Researcher: The binding site on methicillin resistance regulatory protein MecI, a bacterial repressor of resistance genes, poses a mixed problem. Lysines and an arginine lie close to glutamates, with a few greasy side chains between them. A binder has to match charges of both signs and still bury some nonpolar surface. Here are the sequences, numbered straight along each chain.

MecI, the target: MGKKQNKSTQMKPTDGEQEILSALWALEKATVRQVYTELSGKRDVGYTTVLKLMQIMFEKGLLDRDETSRSHMYWPRQKAQVTQRRLVNDFVQKVFGGSTGKLVLNALSTKKATPAEIADIRKMLDEMGADE

Starting antibody, heavy then light: VH: EVQLQQSGAELVRPGALVKLSCKASGFTISTYFMHWVKQRPEQGLEWIGRIFPMEDYKIYDPKFQGKASITADTSSNTAYLQLSSLTSEDTAVYYCARVLVLTEDDYLDYWGQGTSVTVSS VL: DIQMTQSPASLSVSVGETVTITCRASENIGNKLAWYQQKQGKSPQLLVYAASNLADGVPSRFSGSGSGTQYSLKINSLQSEDFGNYYCQHAHSDPPITFGGGTKLEIK

This is the structural model for those sequences.
């Protein structure tokens, strides 16, 4: 019967774990080497750090893996949107007193959105206003 | 050169608490699994547990839940094993060990010299 | 939990002989097995990892083999420094480490 990873644990990723999740959402499934290559192209990171983080992320239930090949293939247990929504909600509660509006205004004021992003945001806001 | 230097022998009474240390040199413990292993006199090896110091993530053999507490201090590059409610069954040599890098499974390539704990009434 | 049965428990042999120590797991462990040597009064030392890979500095007279549930450590042309205790260890389950009961290798 293998390990059970699926119940009762509400896991908030650390900063390093979030970086690995983001890489895996882009790669969909990957070995440790593939995740390392993706991350090391963006910043200085150690191979053994990535290896050990992915190993414990599997143990924590943040990742699943297939052990049938020599190099284990990993993938995120939760879809990116589910995890991102949880992190946003936590951030809204802790920093912005539960105000989604304050978070959105702060994000747009702090980092310049591209014209394509602005168009997408406007479309989303229009759709929200149409729903009752 | 990788070395694990463990604290000196302990002679303690039943019911006491002891904290053993394992200072690493030649590598930084924050990104390695650090393990603890027990060996009673003329007995085999028993795995106690391990810690990943970077995330303060630890797991234990169920036999040691409530008995052992593993911690690490990355600023001093030292791992610790605390044993509580000591009995004669806790009389043993305790080893710290480092995980072999570049594998996804736990093998122990460097060991400390061991710390003898004697529990006597 | 995975049970590890190590045999023999002790063995009395002469220098120059070839010995084989075995370790049987209660289920398939996918070559996730190590062998350790512990000389009297010393810490254990890793000999073999992943069933058949020699650790750095280990003499070539040591070899590991096996698959599935059965694994062996072979020592060719035994030397006087090889006497001591030998332990297998699996790395397949949660918890990630369980040791075998050990084999004491003594001078005949």
């Amino acid at each position: 019967m293998g390990k059970k990873q699926n119940k009762s644990t509400q896991m908030k990723p650390t900063d390093g774990e979030q970086e690995i999740l983001s890489a895996l959402w882009a790669l969909e499934k990957a070995t440790v080497r593939q995740v390392y290559t993706e991350l090391s192209g963006k910043r200085d990171v150690g191979y053994t750090t990535v290896l050990k983080l992915m190993q414990i992320m599997f143990e924590k239930g943040l990742l699943d893996r297939d052990e049938t090949s020599r190099s284990h293939m990993y993938w995120p247990r939760q879809k990116a949107q589910v995890t991102q929504r949880r992190l946003v909600n936590d951030f809204v509660q802790k920093v912005f007193g539960g105000s989604t509006g304050k978070l959105v205004l702060n994000a747009l004021s702090t980092k310049k959105a591209t014209p394509a992003e602005i168009a997408d945001i406007r479309k989303m806001l229009d759709e929200m206003g149409a729903d009752e | 050169e990788v070395q694990l230097q463990q604290s000196g022998a302990e002679l303690v009474r039943p019911g006491a608490l002891v904290k053993l240390s394992c200072k690493a040199s030649g590598f930084t413990i924050s990104t390695y699994f650090m393990h603890w292993v027990k060996q009673r006199p003329e007995q085999g090896l028993e795995w106690i547990g391990r810690i990943f110091p970077m995330e303060d993530y630890k797991i234990y053999d169920p036999k040691f839940q409530g008995k052992a507490s593993i911690t690490a201090d990355t600023s001093s590059n030292t791992a610790y094993l605390q044993l509580s409610s000591l009995t004669s069954e806790d009389t043993a040599v305790y080893y710290c060990a480092r995980v072999l890098v570049l594998t996804e499974d736990d093998y122990l390539d460097y060991w400390g010299q061991g710390t003898s704990v004697t529990v006597s009434s | 939990d995975i049970q590890m049965t190590q045999s023999p428990a002790s063995l009395s042999v002469s220098v120059g002989e070839t010995v084989t120590i075995t370790c049987r797991a209660s289920e398939n462990i996918g070559n996730k097995l190590a062998w350790y040597q512990q000389k009297q009064g010393k810490s254990p030392q890793l000999l073999v990892y992943a069933a058949s890979n020699l650790a750095d500095g280990v003499p070539s007279r040591f070899s590991g083999s096996g698959s599935g549930t059965q694994y062996s450590l072979k020592i060719n042309s035994l030397q006087s420094e090889d006497f001591g205790n030998y332990y297998c260890q699996h790395a397949h389950s949660d918890p990630p480490i369980t040791f075998g009961g050990g084999t004491k290798l003594e001078i005949k």

Modeller: One caution covers everything below: structures and changes in binding alike are computed predictions, and none has been measured. In the starting model, heavy F33 and F52 cover target K52 and I56, heavy R50 pairs with target E59, heavy E55 with target K60, and light K32 with target E67. This design is the reference until a trial beats it.

Researcher: Trial 1 combines heavy M54S and L102Y with light K32S. Can the site spare those side chains?

Modeller: Predicted binding is far weaker, so the reference stands. Heavy M54 had packed against target T49, and light K32 had paired with target E67; heavy L102 had no steady contact. The model can't place the variant reliably, so its new contacts are unknown. Losing the lysine's charge may contribute, but the three mutations aren't separated.

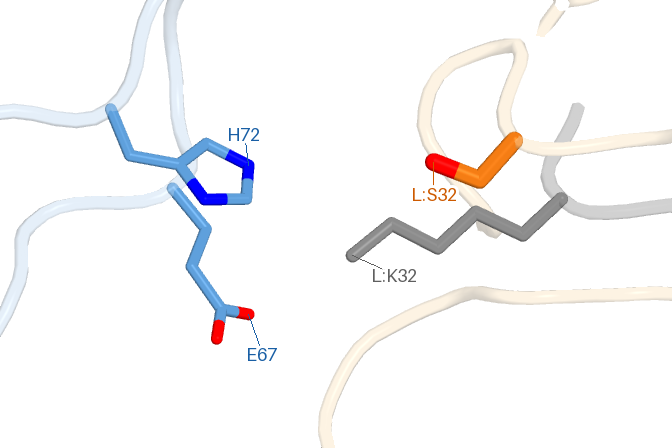
Close-up of light K32S near target E67 and H72, with the old side chain in gray, the new one in orange and the target's residues in blue. Dashes in these pictures mark polar contacts in a single prediction; the text goes by what most predictions agree on, which may be fewer bonds.

Researcher: Trial 2 is heavy V99D alone, in CDR-H3. What does an acid do there?

Modeller: It scores above the reference and replaces it. V99 made only slight contact with target K52, whereas D99 forms a salt bridge with it. Opposite charges probably explain the gain. There is a cost nearby: heavy D106 loses its hydrogen bond to target Q55 and now sits near target E59, a like charge.

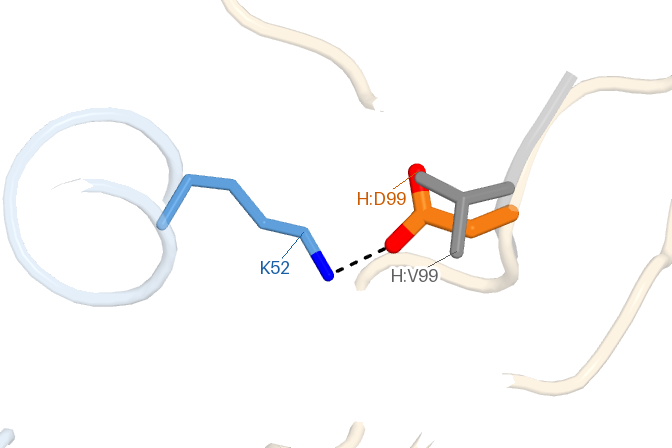
Close-up of heavy V99D beside target K52.

Researcher: Trial 3 keeps D99 and adds heavy V101S and E104D, one polar swap and one shortened acid. How do they fare?

Modeller: Together they are predicted to be beneficial, and both carry forward. S101 still packs against target T48. D104 keeps its hydrogen bond to target Y74, gains one to target H72, and its backbone now bonds to target R65 as well as Q55. The shorter acid may simply fit better, though the pair was never split.

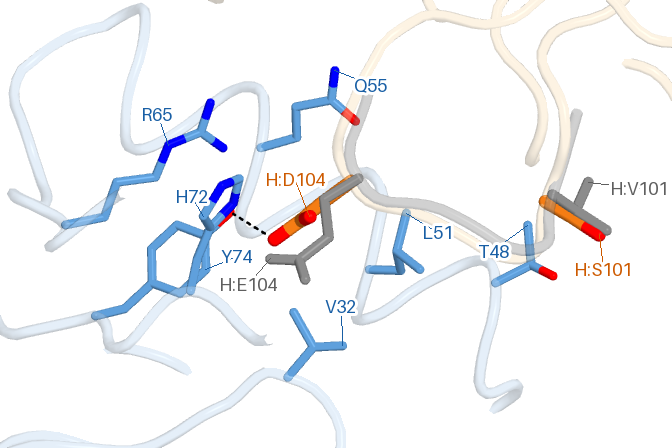
Close-up of heavy E104D and V101S with target V32, T48, L51, Q55, R65, H72 and Y74.

Researcher: Trial 4 tries heavy L102F with T103S, further along the same loop. Does either matter?

Modeller: The pair is predicted to be neutral, and the reference is unchanged. F102 grazes target L51 just as L102 did, and residue 103 still bonds to target K52 through its backbone, which a side-chain swap need not disturb. Heavy S101 loses its packing on target T48, at no visible cost.

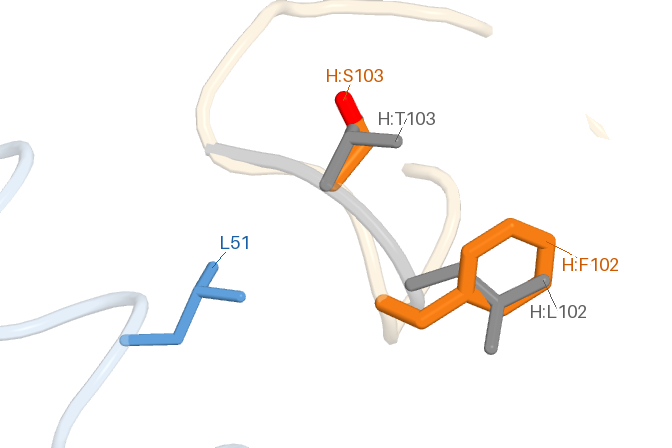
Close-up of heavy T103S and L102F near target L51.

Researcher: Trial 5 returns to position 99 with heavy D99W. Could a large aromatic do the aspartate's job?

Modeller: Predicted affinity is far lower, and D99 stays. The aspartate both packed on target K52 and paired with its charge. Tryptophan has no negative charge to offer and is much bulkier, a likely reason for the drop. No trustworthy placement emerges for W99, so how it fails is unclear.

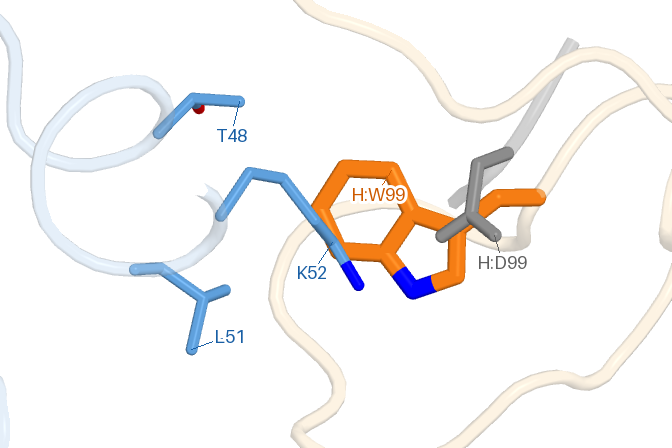
Close-up of heavy D99W with target T48, L51 and K52.

Researcher: Trial 6 is heavy D99V plus D104E, putting the original residues back at both positions. What happens?

Modeller: This is predicted to weaken binding greatly, so both aspartates remain. V99 only skims target K52, with no salt bridge. E104 still hydrogen-bonds to target H72 and Y74, but the backbone bonds to target Q55 and R65 are gone. Heavy F52 and E55 also lose some packing. The lost charge pair is a plausible factor, but the two mutations can't be told apart here.

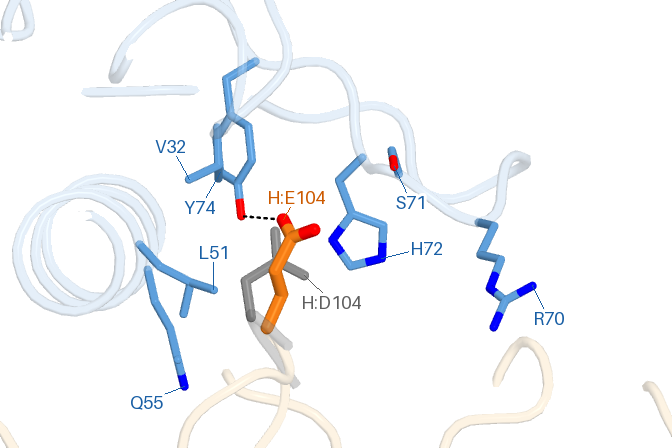
Close-up of heavy D104E with target V32, L51, Q55, R70, S71, H72 and Y74.

Researcher: Trial 7 joins heavy Y57D and D104Y with light S93Q. Can the tyrosine and the acid be exchanged like this?

Modeller: The variant scores far below the reference, which holds. Heavy Y57 had packed on target I56, E59 and K60 and hydrogen-bonded to E59; D104 had bonded to target H72 and Y74. Light S93 had no steady contact. One suspicion is that D57 would put a negative charge near target E59, but the model gives no dependable pose, and the blame can't be divided.

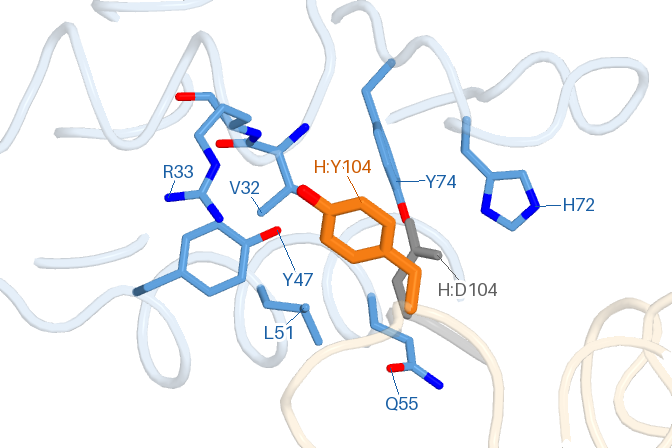
Close-up of heavy D104Y, the variant laid onto the earlier design's pose, with target V32, R33, Y47, L51, Q55, H72 and Y74.

Researcher: Trial 8 isolates light position 93, with S93N. Does the amide find a partner?

Modeller: It does, yet predicted binding is about level with the reference, which is kept. N93 packs on target F58 and hydrogen-bonds to target E67, where S93 had no steady contact. Heavy S101 lets go of target T48 meanwhile. The contacts alone don't show why the new bond brings no gain.

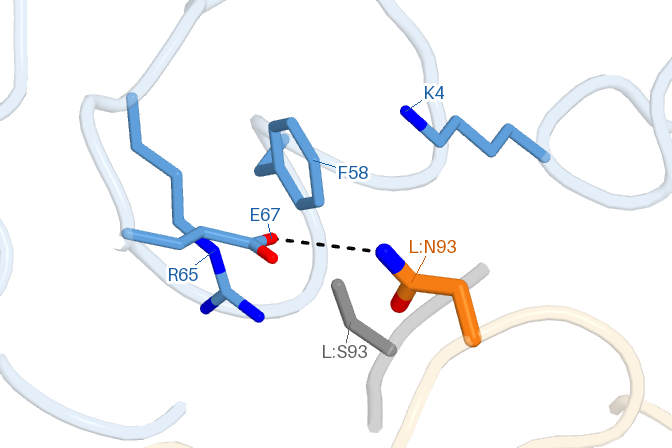
Close-up of light S93N with target K4, F58, R65 and E67.

Researcher: Trial 9 is heavy Y32H in CDR-H1. Is the tyrosine needed?

Modeller: Apparently not: the mutation is predicted to be neutral, and Y32 stays in the reference. Tyrosine packs on target T48, while the smaller histidine only brushes it. That contact probably contributes little.

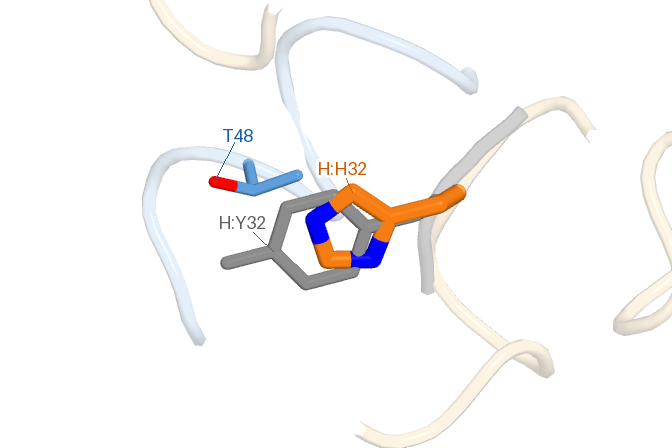
Close-up of heavy Y32H beside target T48.

Researcher: Trial 10 groups heavy F52Y, L102R and T103F. How does the site take a hydroxyl at 52 with two changes in CDR-H3?

Modeller: Predicted binding is weaker, and none of the three is adopted. Y52 still covers target K52 and I56 but loses L53, and heavy E55 gives up its salt bridge with target K60. R102 touches target L51 as lightly as leucine did, and F103 keeps the backbone bond to target K52. Tyrosine's added polarity may suit this greasy contact less well, though the grouping leaves that open.

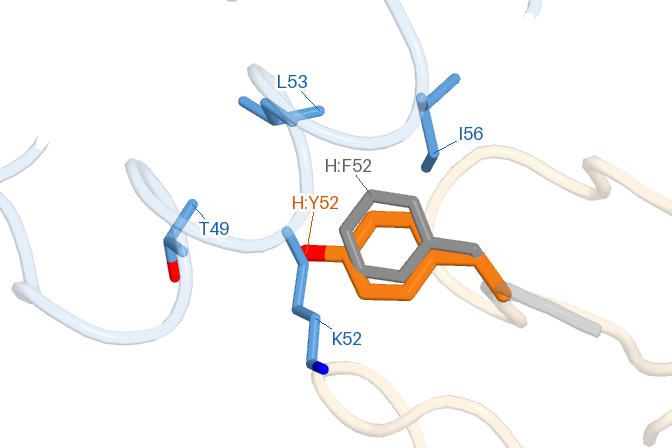
Close-up of heavy F52Y with target T49, K52, L53 and I56.

Researcher: Trial 11 sets heavy Y57F and I59Y alongside D105S. What does removing a hydroxyl and an acid do?

Modeller: Predicted affinity falls sharply, so the reference is retained. Y57 had hydrogen-bonded to target E59, and heavy D105 had paired with target R65; neither F57 nor S105 can replace those side-chain interactions. That may be part of the answer, but the variant has no reliable pose and the mutations are not separated.

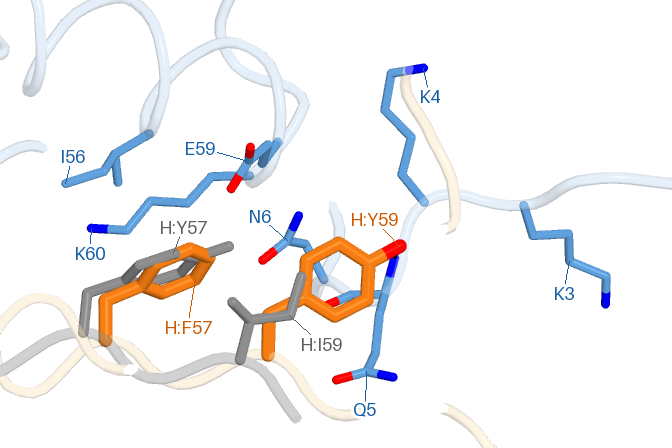
Close-up of heavy Y57F and I59Y with target K3, K4, Q5, N6, I56, E59 and K60.

Researcher: Trial 12 is heavy F52L by itself. Will any greasy side chain do at 52?

Modeller: Not equally well: the mutation is predicted to be deleterious, and F52 stays. Leucine holds on to target K52 and I56 but not L53. Heavy E55 loses its salt bridge with target K60, and D99 its packing on target K52. Leucine's smaller, non-aromatic surface probably covers less here.

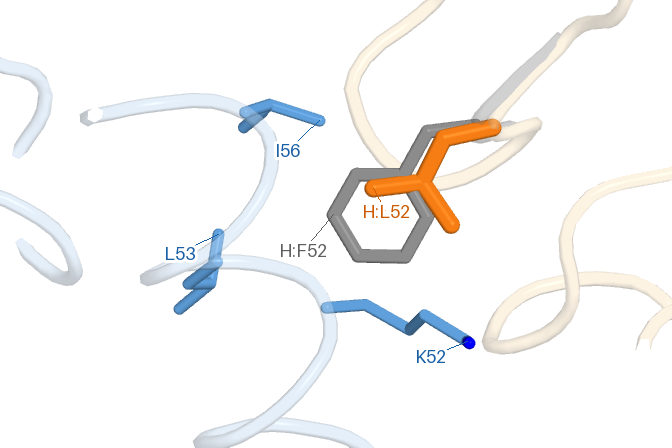
Close-up of heavy F52L with target K52, L53 and I56.

Researcher: Trial 13 pairs heavy Y32V and F52H with light P96S. Does a polar ring work at 52?

Modeller: The combination is predicted to weaken binding severely, and it is dropped. F52 had packed on target K52, L53 and I56, and Y32 on target T48; light P96 had no steady contact. Histidine is more polar than phenylalanine, a possible handicap at that patch. With no clear pose and three mutations, it stays a guess.

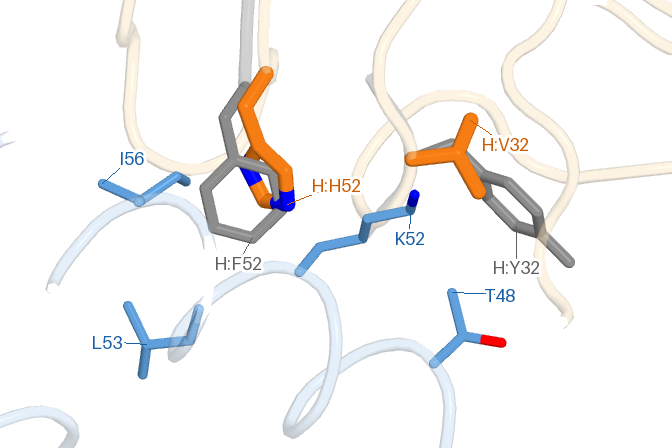
Close-up of heavy F52H and Y32V with target T48, K52, L53 and I56.

Researcher: Trial 14 puts isoleucine at light 32, K32I, with heavy I59M. Can grease replace the lysine?

Modeller: This pair scores below the reference, so K32 and I59 remain. K32 had a salt bridge with target E67 and a hydrogen bond to target H72; I32 merely grazes E67. M59 does pack on target E59, but heavy E55 loses its pairing with target K60. An uncharged side chain can't answer E67's charge, which likely hurts, though I59M may share the blame.

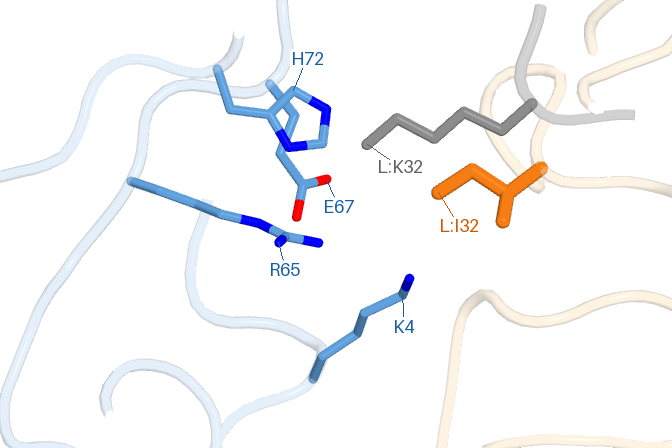
Close-up of light K32I with target K4, R65, E67 and H72.

Researcher: Trial 15 unites heavy F33L and L102F with light G30Y. What does that balance come to?

Modeller: Predicted binding is stronger, and all three mutations enter the reference. L33 keeps only target I56, where F33 also covered K52 and Q55. F102 still just touches target L51. Light Y30 is the clear addition, packing on target E67 and T68 where glycine had no steady contact. That new surface may outweigh the losses, but no single mutation can claim the gain.

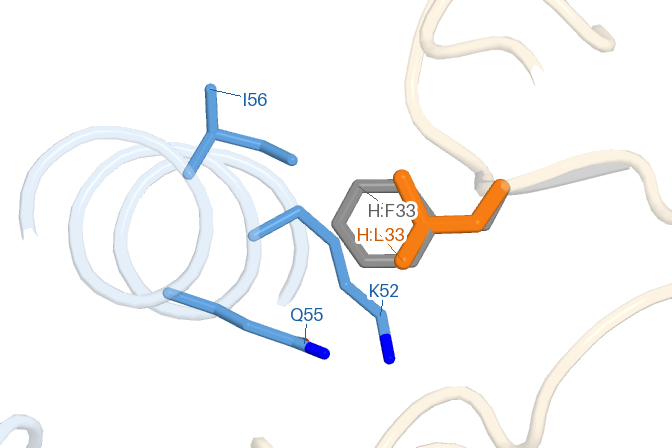
Close-up of heavy F33L with target K52, Q55 and I56.

Researcher: Where does that leave the design?

Modeller: The reference after trial 15 is the best of the series, predicted to bind far more strongly than the starting antibody. It carries heavy F33L, V99D, V101S, L102F and E104D, and light G30Y.

Final antibody, heavy then light: VH: EVQLQQSGAELVRPGALVKLSCKASGFTISTYLMHWVKQRPEQGLEWIGRIFPMEDYKIYDPKFQGKASITADTSSNTAYLQLSSLTSEDTAVYYCARDLSFTDDDYLDYWGQGTSVTVSS VL: DIQMTQSPASLSVSVGETVTITCRASENIYNKLAWYQQKQGKSPQLLVYAASNLADGVPSRFSGSGSGTQYSLKINSLQSEDFGNYYCQHAHSDPPITFGGGTKLEIK

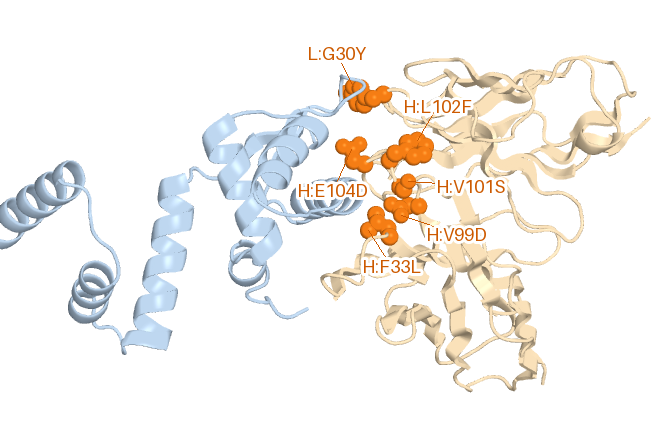
The whole final complex, with the target in pale blue, the binder in pale orange, and the side chains that differ from the start as orange spheres.

Researcher: So what does this target want from a binder?

Modeller: The predictions favor matched charges around a small greasy core. The clearest case is heavy 99: an acid there pairs with target K52, and both valine to aspartate and aspartate to tryptophan were tested alone. Heavy 52 favors phenylalanine over target K52, L53 and I56. Leucine alone is weaker, and the variants with tyrosine or histidine also lose, though in company.

Other lessons are less certain. Light 32 seems to want a positive charge facing target E67, since the serine and isoleucine variants both fall, each with other changes. Heavy 104 seems to suit a short acid reaching target H72 and Y74, and heavy 57 a tyrosine, but neither was tested alone. Light 30 may welcome an aromatic beside target E67 and T68. Heavy 32 and light 93 tolerate the single swaps tried.

What to avoid, on these predictions, is stripping the charge that faces target K52, trimming the phenylalanine at heavy 52, or counting a new contact as a gain in itself: light S93N adds a hydrogen bond and is still predicted to be neutral.